# Side-chain swaps in a minibinder against a Rhizobium death-on-curing toxin

The target is a death-on-curing family toxin of a type II toxin-antitoxin system, from an unclassified Rhizobium.

Target sequence: MSHEPVWVAAEHVVHFNKRAVGATGEPHLVRDMASIEAGIDRARNQFAYGEADIAVLAAHMIYGVGKAHGFAQGNKRTAWAAARYFLALNGYTLLYDRDHQQAESAKLFVAKAVEQLMDDKIAFDEVVGIVRDRMTPNPKL

Starting minibinder sequence: MPKYPLESLDDHPELKRKFIRILDKPKEVSDEEIREVVKKLVEVFKKIGDKEERRQHLVFVQFLAGDRLDEETLELIYEGIQ

Predicted complex (target, then binder):
């Protein structure tokens, strides 16, 4: 039987947004809870139709949550956090970059890639590669 | 019903309030206080009988606070997951 991933709950994603916008002084406001739930479910639906690659599923989590635009602000940051947590629940640590000299330049690269994904200016498979290059098994999880 | 970690703290209102502050405003909380709160969270969550529920609670704590913890406190989280 295929190994089904542990899925992120909407409540986790809502808290990730609260944390992200709180760090910048932006308001935490849920515009559309149903859209957030549908965005999270994108990855589950891809698994149900046969997608087994967890990096691909994480990329669908990024796209689904970010594209849902269910929060007033912080949708892209929340999408990345949701994917990081999804991977953590499934035994992987998602890093910003293993080779960067500074954490801030790694964060800017990721933020730009997520923005380009939302604008359909980057191939989805390229985002899968970005995730795969930054994920590491963590057997302690 | 999703098992959100804050729901497991209803019997620990002071700890719940401290955890909420760490979740919402982590920059206002010192690393020392975060470590102390996390140790208390581990004590509460390791008593959860269902292993997968316990693991998910502790993964959430590690995810939110792990970069601000010392190695000893991280090991307490990992022990609780096992």
């Amino acid at each position: 039987m295929s190994h089904e991933p542990v899925w992120v709950a909407a409540e986790h994603v809502v808290h990730f947004n609260k944390r992200a916008v709180g760090a910048t002084g932006e308001p935490h406001l849920v515009r559309d809870m149903a859209s957030i739930e549908a965005g999270i479910d994108r990855a589950r639906n891809q698994f149900a139709y046969g997608e087994a690659d967890i990096a691909v599923l994480a990329a669908h989590m990024i796209y689904g949550v970010g594209k849902a635009h269910g929060f007033a602000q912080g949708n892209k940051r929340t999408a990345w956090a949701a994917a990081r947590y999804f991977l953590a629940l499934n035994g992987y640590t998602l890093l910003y970059d293993r080779d960067h000299q500074q954490a801030e330049s790694a964060k800017l690269f990721v933020a730009k890639a997520v923005e380009q994904l939302m604008d359909d200016k980057i191939a989805f498979d390229e985002v899968v590669g970005i995730v795969r290059d930054r994920m590491t098994p963590n057997p302690k999880l | 019903m999703p098992k959100y970690p804050l729901e497991s703290l209803d019997d620990h209102p002071e700890l719940k309030r401290k955890f909420i502050r760490i979740l919402d405003k982590p920059k206002e909380v010192s690393d020392e206080e975060i470590r102390e709160v996390v140790k208390k969270l581990v004590e509460v969550f390791k008593k959860i009988g269902d292993k997968e529920e316990r693991r998910q609670h502790l993964v959430f704590v590690q995810f939110l606070a792990g970069d601000r913890l010392d190695e000893e406190t991280l090991e307490l989280i990992y022990e609780g997951i096992q």

Every structure and every binding outcome described here is a computational prediction, not a measurement.

Trial 1. The swap A65L, in helix 3 of the binder, is predicted to improve binding over the starting design. Neither alanine nor leucine makes steady contact with the target here, but P2, in the binder's N-terminal loop, now rests against target V8 and A9. The larger side chain may adjust the binder's internal packing, although the contacts do not show how. A65L is carried forward into the working design.

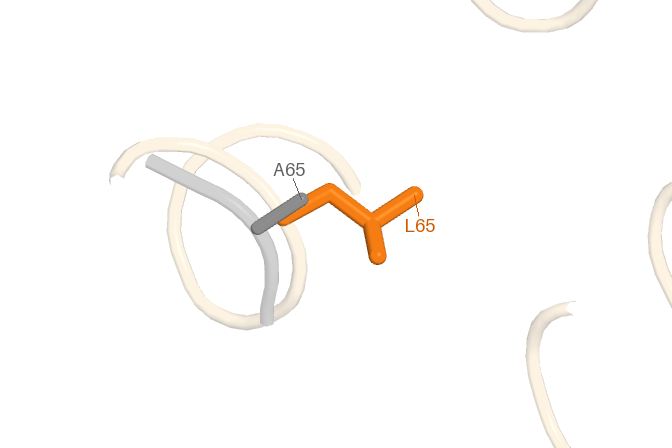
The binder swap A65L, with the old side chain in gray and the new one in orange; target residues, blue in close-ups, are too distant to be drawn here. Dashes in these pictures mark polar contacts in a single prediction; the description keeps to bonds found in a majority of the models.

Trial 2. Q62K+L64I, both in helix 3, leaves predicted binding about the same. Binder Q62 only grazes target L141, and lysine finds no lasting partner. Binder L64 lies against target H15, F16 and R19, whereas isoleucine gives up that packing and makes a backbone hydrogen bond to R19. Binder F60 picks up target H15, which may offset the loss. The working design stays as it is.

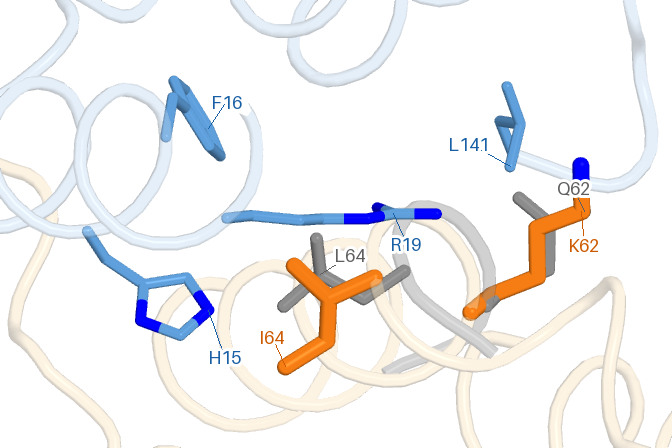
The binder swaps Q62K+L64I, with target H15, F16, R19 and L141.

Trial 3. L64I alone is neither favored nor disfavored by the calculation. Isoleucine packs against target R19 and makes a backbone hydrogen bond to it, but loses leucine's contacts with target H15 and F16. Binder F60 again takes up H15. The two similarly sized hydrophobic side chains appear to offer roughly equivalent arrangements, and the swap is not kept.

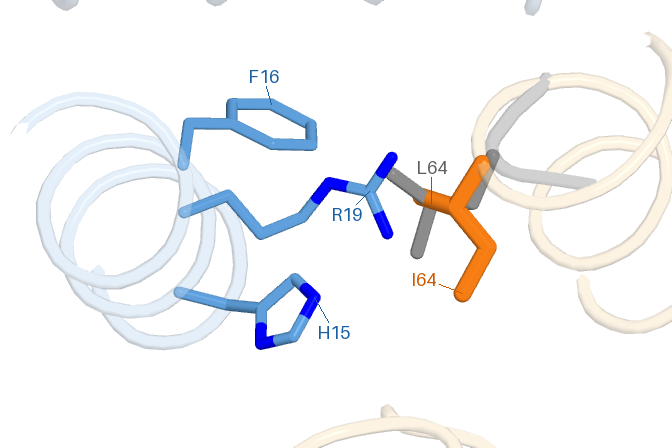
The binder swap L64I, beside target H15, F16 and R19.

Trial 4. V59A, in helix 3, is predicted to impair binding severely. Binder V59 sits against target A88 and L89, a hydrophobic patch on a helix, while alanine only brushes target Y85 and L89. Binder P2 also loses contact with target W7. Removing valine's methyl groups probably leaves this patch poorly filled, so the working design retains V59.

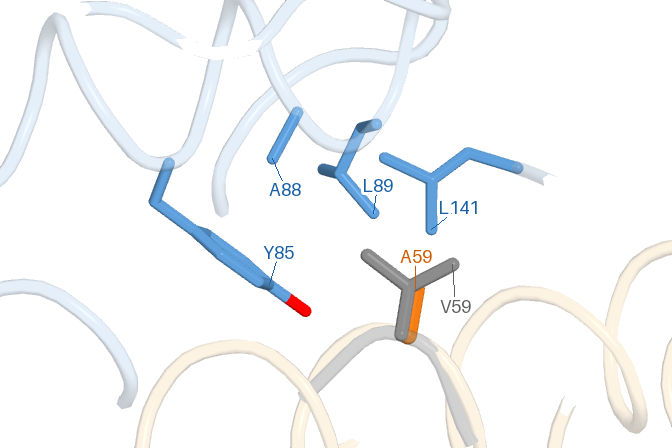
The binder swap V59A, with target Y85, A88, L89 and L141.

Trial 5. Y4H+F60A, in the N-terminal loop and helix 3 respectively, is predicted to stabilize the complex. Histidine packs against target E11 and H12, as tyrosine does. Binder F60 lies against target H12, F16 and Y85, but alanine makes only glancing contact with H12 and Y85. Meanwhile, binder M1 replaces P2 against target W7, V8 and A9. The contacts do not readily explain the gain. Removing a bulky ring may let the helix settle differently, but neither swap can be credited alone. Both enter the working design.

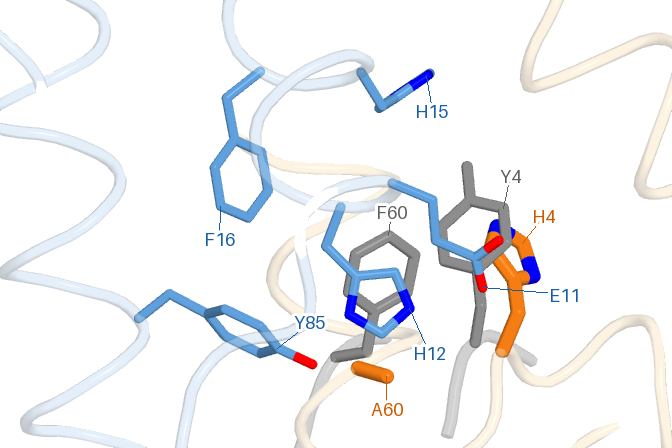
The binder swaps Y4H+F60A, with target E11, H12, H15, F16 and Y85.

Trial 6. L64Y, in helix 3, is favored by the calculation. In the working design, binder L64 packs against target H15 and makes backbone hydrogen bonds to H15 and R19. Tyrosine spreads across target H12, H15, F16 and R19, keeps the backbone bond to R19 and adds a hydrogen bond to H12. The N-terminal loop shifts too: binder M1 leaves the target, while binder K3 packs against target A9 and E11 and makes a backbone hydrogen bond to H12. An aromatic ring with a polar tip seems to suit this partly aromatic, partly polar surface better than leucine or isoleucine, and it may use room opened by F60A. L64Y is carried forward.

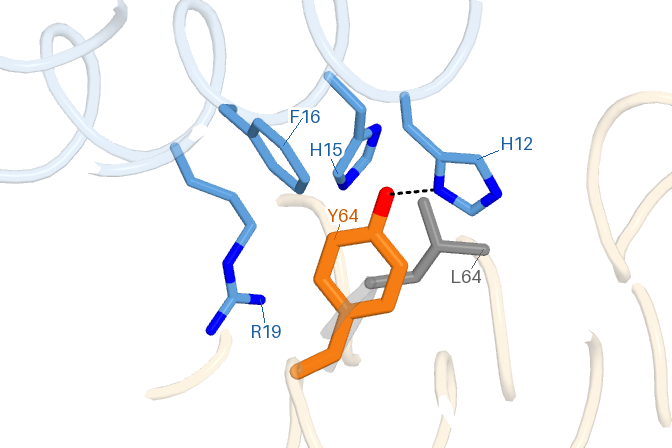
The binder swap L64Y, with target H12, H15, F16 and R19.

Trial 7. E52L, in helix 3, is predicted to destabilize the complex greatly. Binder E52 scarcely reaches target V6, whereas leucine packs against it. Elsewhere, however, binder Y64 loses its packing against target H12 and R19, and binder L23 loses its backbone hydrogen bond to R19. The new hydrophobic contact apparently comes at the expense of more valuable ones. The swap is dropped.

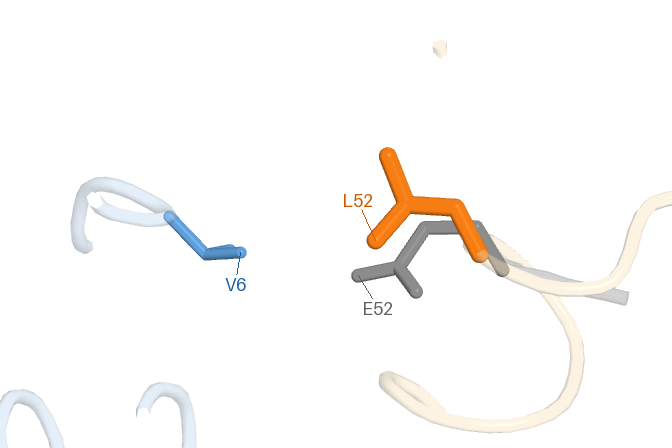
The binder swap E52L, near target V6.

Trial 8. V59F is strongly disfavored by the calculation. Phenylalanine keeps valine's contacts with target A88 and L89 and extends to Y85 and L141, while binder F63 gains target A88. Against that, binder R55 loses its hydrogen bond to the backbone of target L89, binder Q56 comes off L89, and binder L23 loses its backbone bond to target R19. The ring probably pushes its neighbors out of place. Together with V59A, this suggests a site with a narrow tolerance for size, and valine stays.

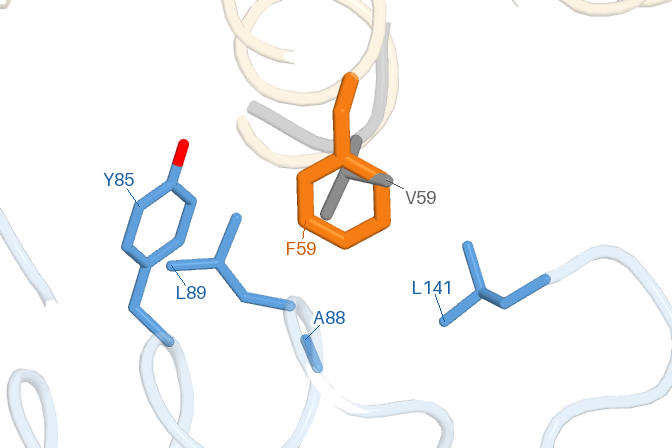
The binder swap V59F, with target Y85, A88, L89 and L141.

Trial 9. R55F+Q56W, at adjacent positions in helix 3, is predicted to impair binding by a wide margin. Phenylalanine trades arginine's hydrogen bond to the backbone of target L89 for packing against target L141. Binder Q56 rests on target V6 and L89, but tryptophan only skims target V6 and Y85. Binder M1 gains target A9, while binder K3 loses target A9 and E11 and binder P5 loses target H12. Large rings may fit here less well than flexible polar side chains, though the blame cannot be divided between the swaps. Neither is kept.

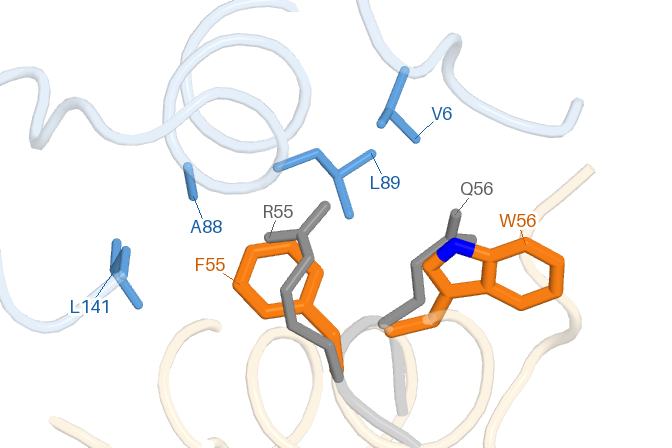
The binder swaps R55F+Q56W, with target V6, A88, L89 and L141.

Trial 10. Q56M is predicted to destabilize the complex. Methionine preserves glutamine's packing against target V6 but loses target L89. Because the two side chains are similar in length, the difference may lie in the shape or polarity of glutamine's amide, although no hydrogen bond to the target appears for it. The working design keeps Q56.

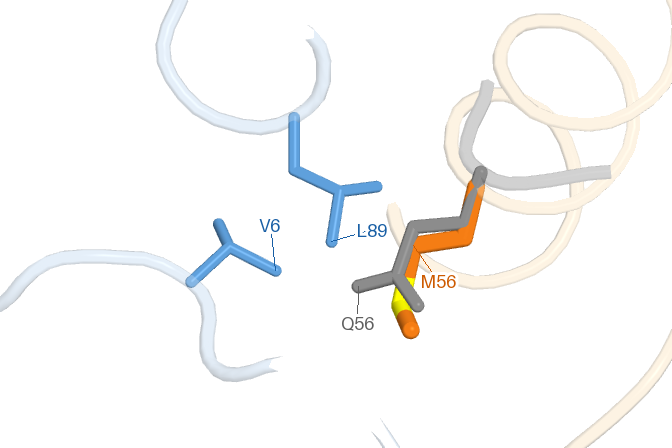
The binder swap Q56M, with target V6 and L89.

Trial 11. F63L, in helix 3, is disfavored by the calculation. Leucine touches the same target residues as phenylalanine: F16, R84 and Y85. Elsewhere, binder Q56 loses target V6, and binder Y64 stops packing against target H12. A smaller aliphatic side chain probably fills this largely aromatic site less well, even with the same partners. The swap is set aside.

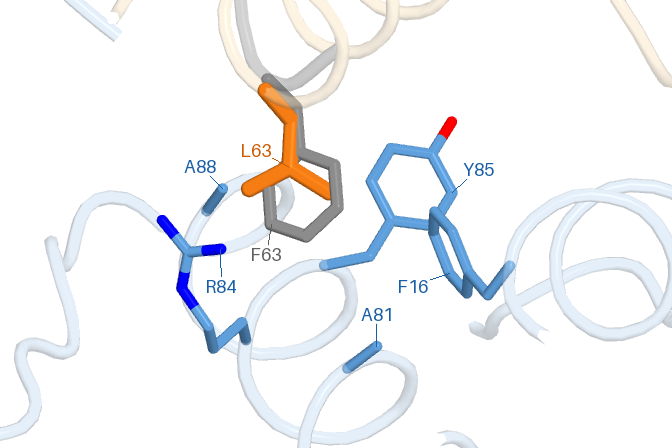
The binder swap F63L, with target F16, A81, R84, Y85 and A88.

Trial 12. F63Y is predicted to impair binding. Tyrosine retains the packing against target F16, R84 and Y85 and adds a hydrogen bond to the backbone of target A81, but binder L23 loses its backbone bond to target R19. Burying a hydroxyl means stripping water from it, and accommodating it may also shift the binder, so the new bond need not repay its cost. F63 remains in the working design.

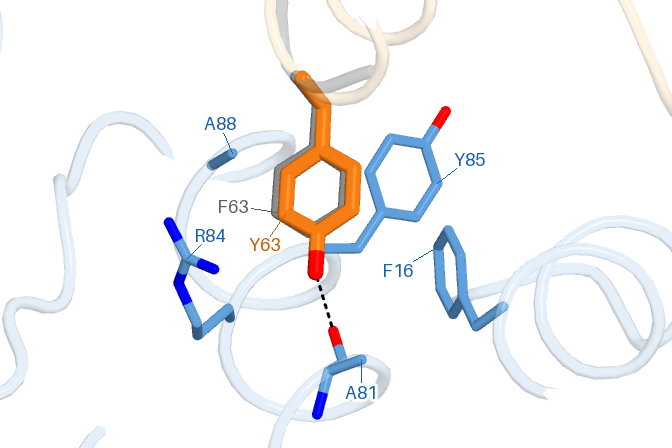
The binder swap F63Y, with target F16, A81, R84, Y85 and A88.

Trial 13. The charge reversal E52R is predicted to destabilize the complex. Glutamate's faint contact with target V6 disappears, and arginine makes no steady contact of its own. So small a change at the interface does not explain the result. Since leucine also fares badly here, glutamate may contribute through longer-range electrostatics or through the binder's own structure. E52 is retained.

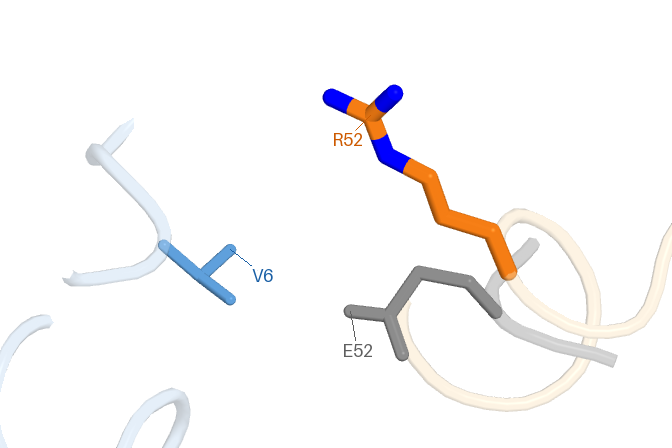
The binder swap E52R, with target V6.

Trial 14. Q56L is disfavored by the calculation. Like methionine, leucine holds on to target V6 and loses target L89. Binder R55 and V59 gain packing against target L141, but binder K3 loses its contacts with target A9 and E11 and its backbone hydrogen bond to H12. Every replacement tried at binder position 56 gives up L89, which suggests that glutamine's reach across V6 and L89 matters. The working design is unchanged.

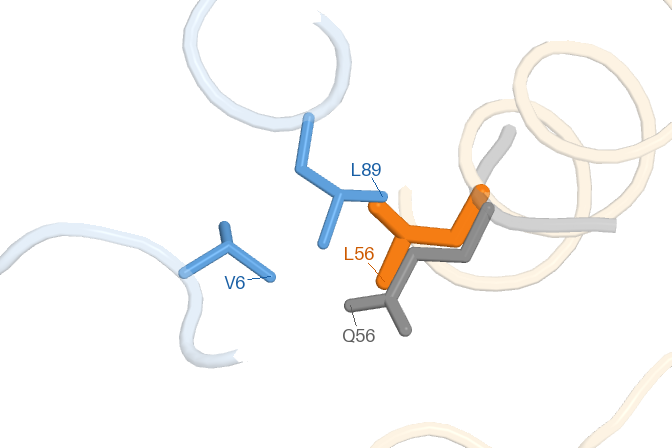
The binder swap Q56L, with target V6 and L89.

Trial 15. A60G is predicted to impair binding sharply. In the working design, binder A60 packs against target Y85, which glycine hardly reaches. Binder P2 gains target W7, but binder K3 comes away from target A9 and E11, and binder P5 from target H12. Glycine both removes a packing methyl group and tends to weaken helices, and either effect could contribute. Alanine stays.

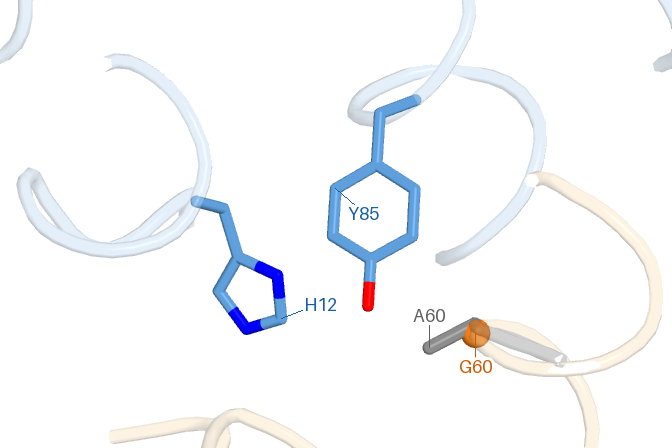
The binder swap A60G, with target H12 and Y85.

Trial 16. E75I+Y78H, in helix 4, is predicted to destabilize the complex severely. Binder E75 forms a salt bridge with target K140, and binder Y78 packs against the same lysine. Neither replacement keeps steady contact with the target, and binder I81 also loses target L141. Helix 4 appears to lose much of its hold on the target's C-terminal loop, though the paired swaps do not show which loss matters more. Both are dropped.

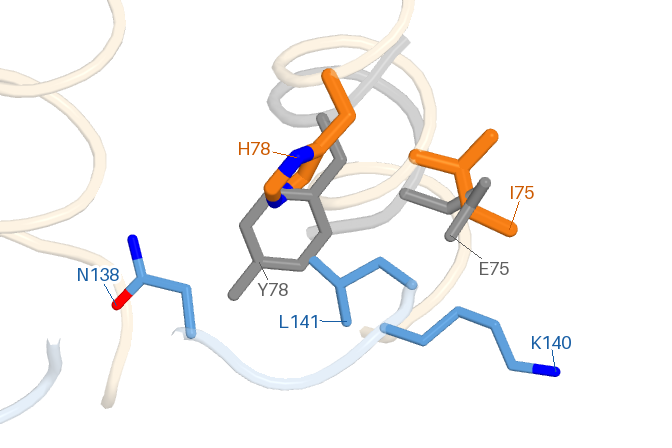
The binder swaps E75I+Y78H, with target N138, K140 and L141.

The best design overall is the working design reached in trial 6, which carries Y4H+F60A+L64Y+A65L. It is predicted to bind far better than the starting design, and its interface is modelled with confidence.

Final minibinder sequence: MPKHPLESLDDHPELKRKFIRILDKPKEVSDEEIREVVKKLVEVFKKIGDKEERRQHLVAVQFYLGDRLDEETLELIYEGIQ

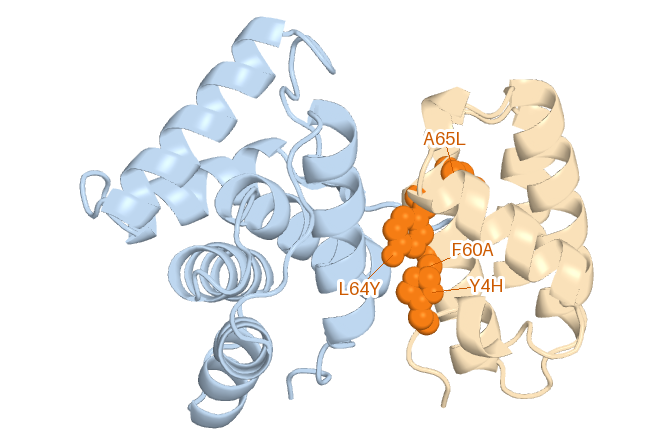
The whole final complex, with the target in pale blue, the binder in pale orange and the side chains that differ from the start as orange spheres.

Against this target, the predictions favor an interface centered on binder helix 3, with side chains closely matched to the space available. Binder position 59 prefers valine against target A88 and L89, and position 63 prefers phenylalanine among target F16, R84 and Y85. Tyrosine at binder position 64 supplies both packing and hydrogen bonding along target H12, H15, F16 and R19. Alanine at binder position 60, against target Y85, is preferred to glycine, though its advantage over phenylalanine is seen only together with Y4H. Leucine at binder position 65 and glutamate at 52 are favored despite little or no direct contact.

Around that center, the predictions favor keeping the polar side chains: binder R55 bonding to the backbone of target L89, binder Q56 spanning target V6 and L89, and the binder's acidic E75 and aromatic Y78 together on target K140. The final model also places binder K3, H4 and P5 along target A9, E11 and H12, and pairs binder D24 with target K18 in a salt bridge that no trial tests.

The calculations argue against alanine or phenylalanine at binder position 59, glycine at 60, leucine or tyrosine at 63, leucine or arginine at 52, and hydrophobic replacements at 56. They also disfavor several swaps that add a local contact while disturbing the binder's N-terminal loop or its hold on target R19, so a new contact is best judged by what happens across the whole interface.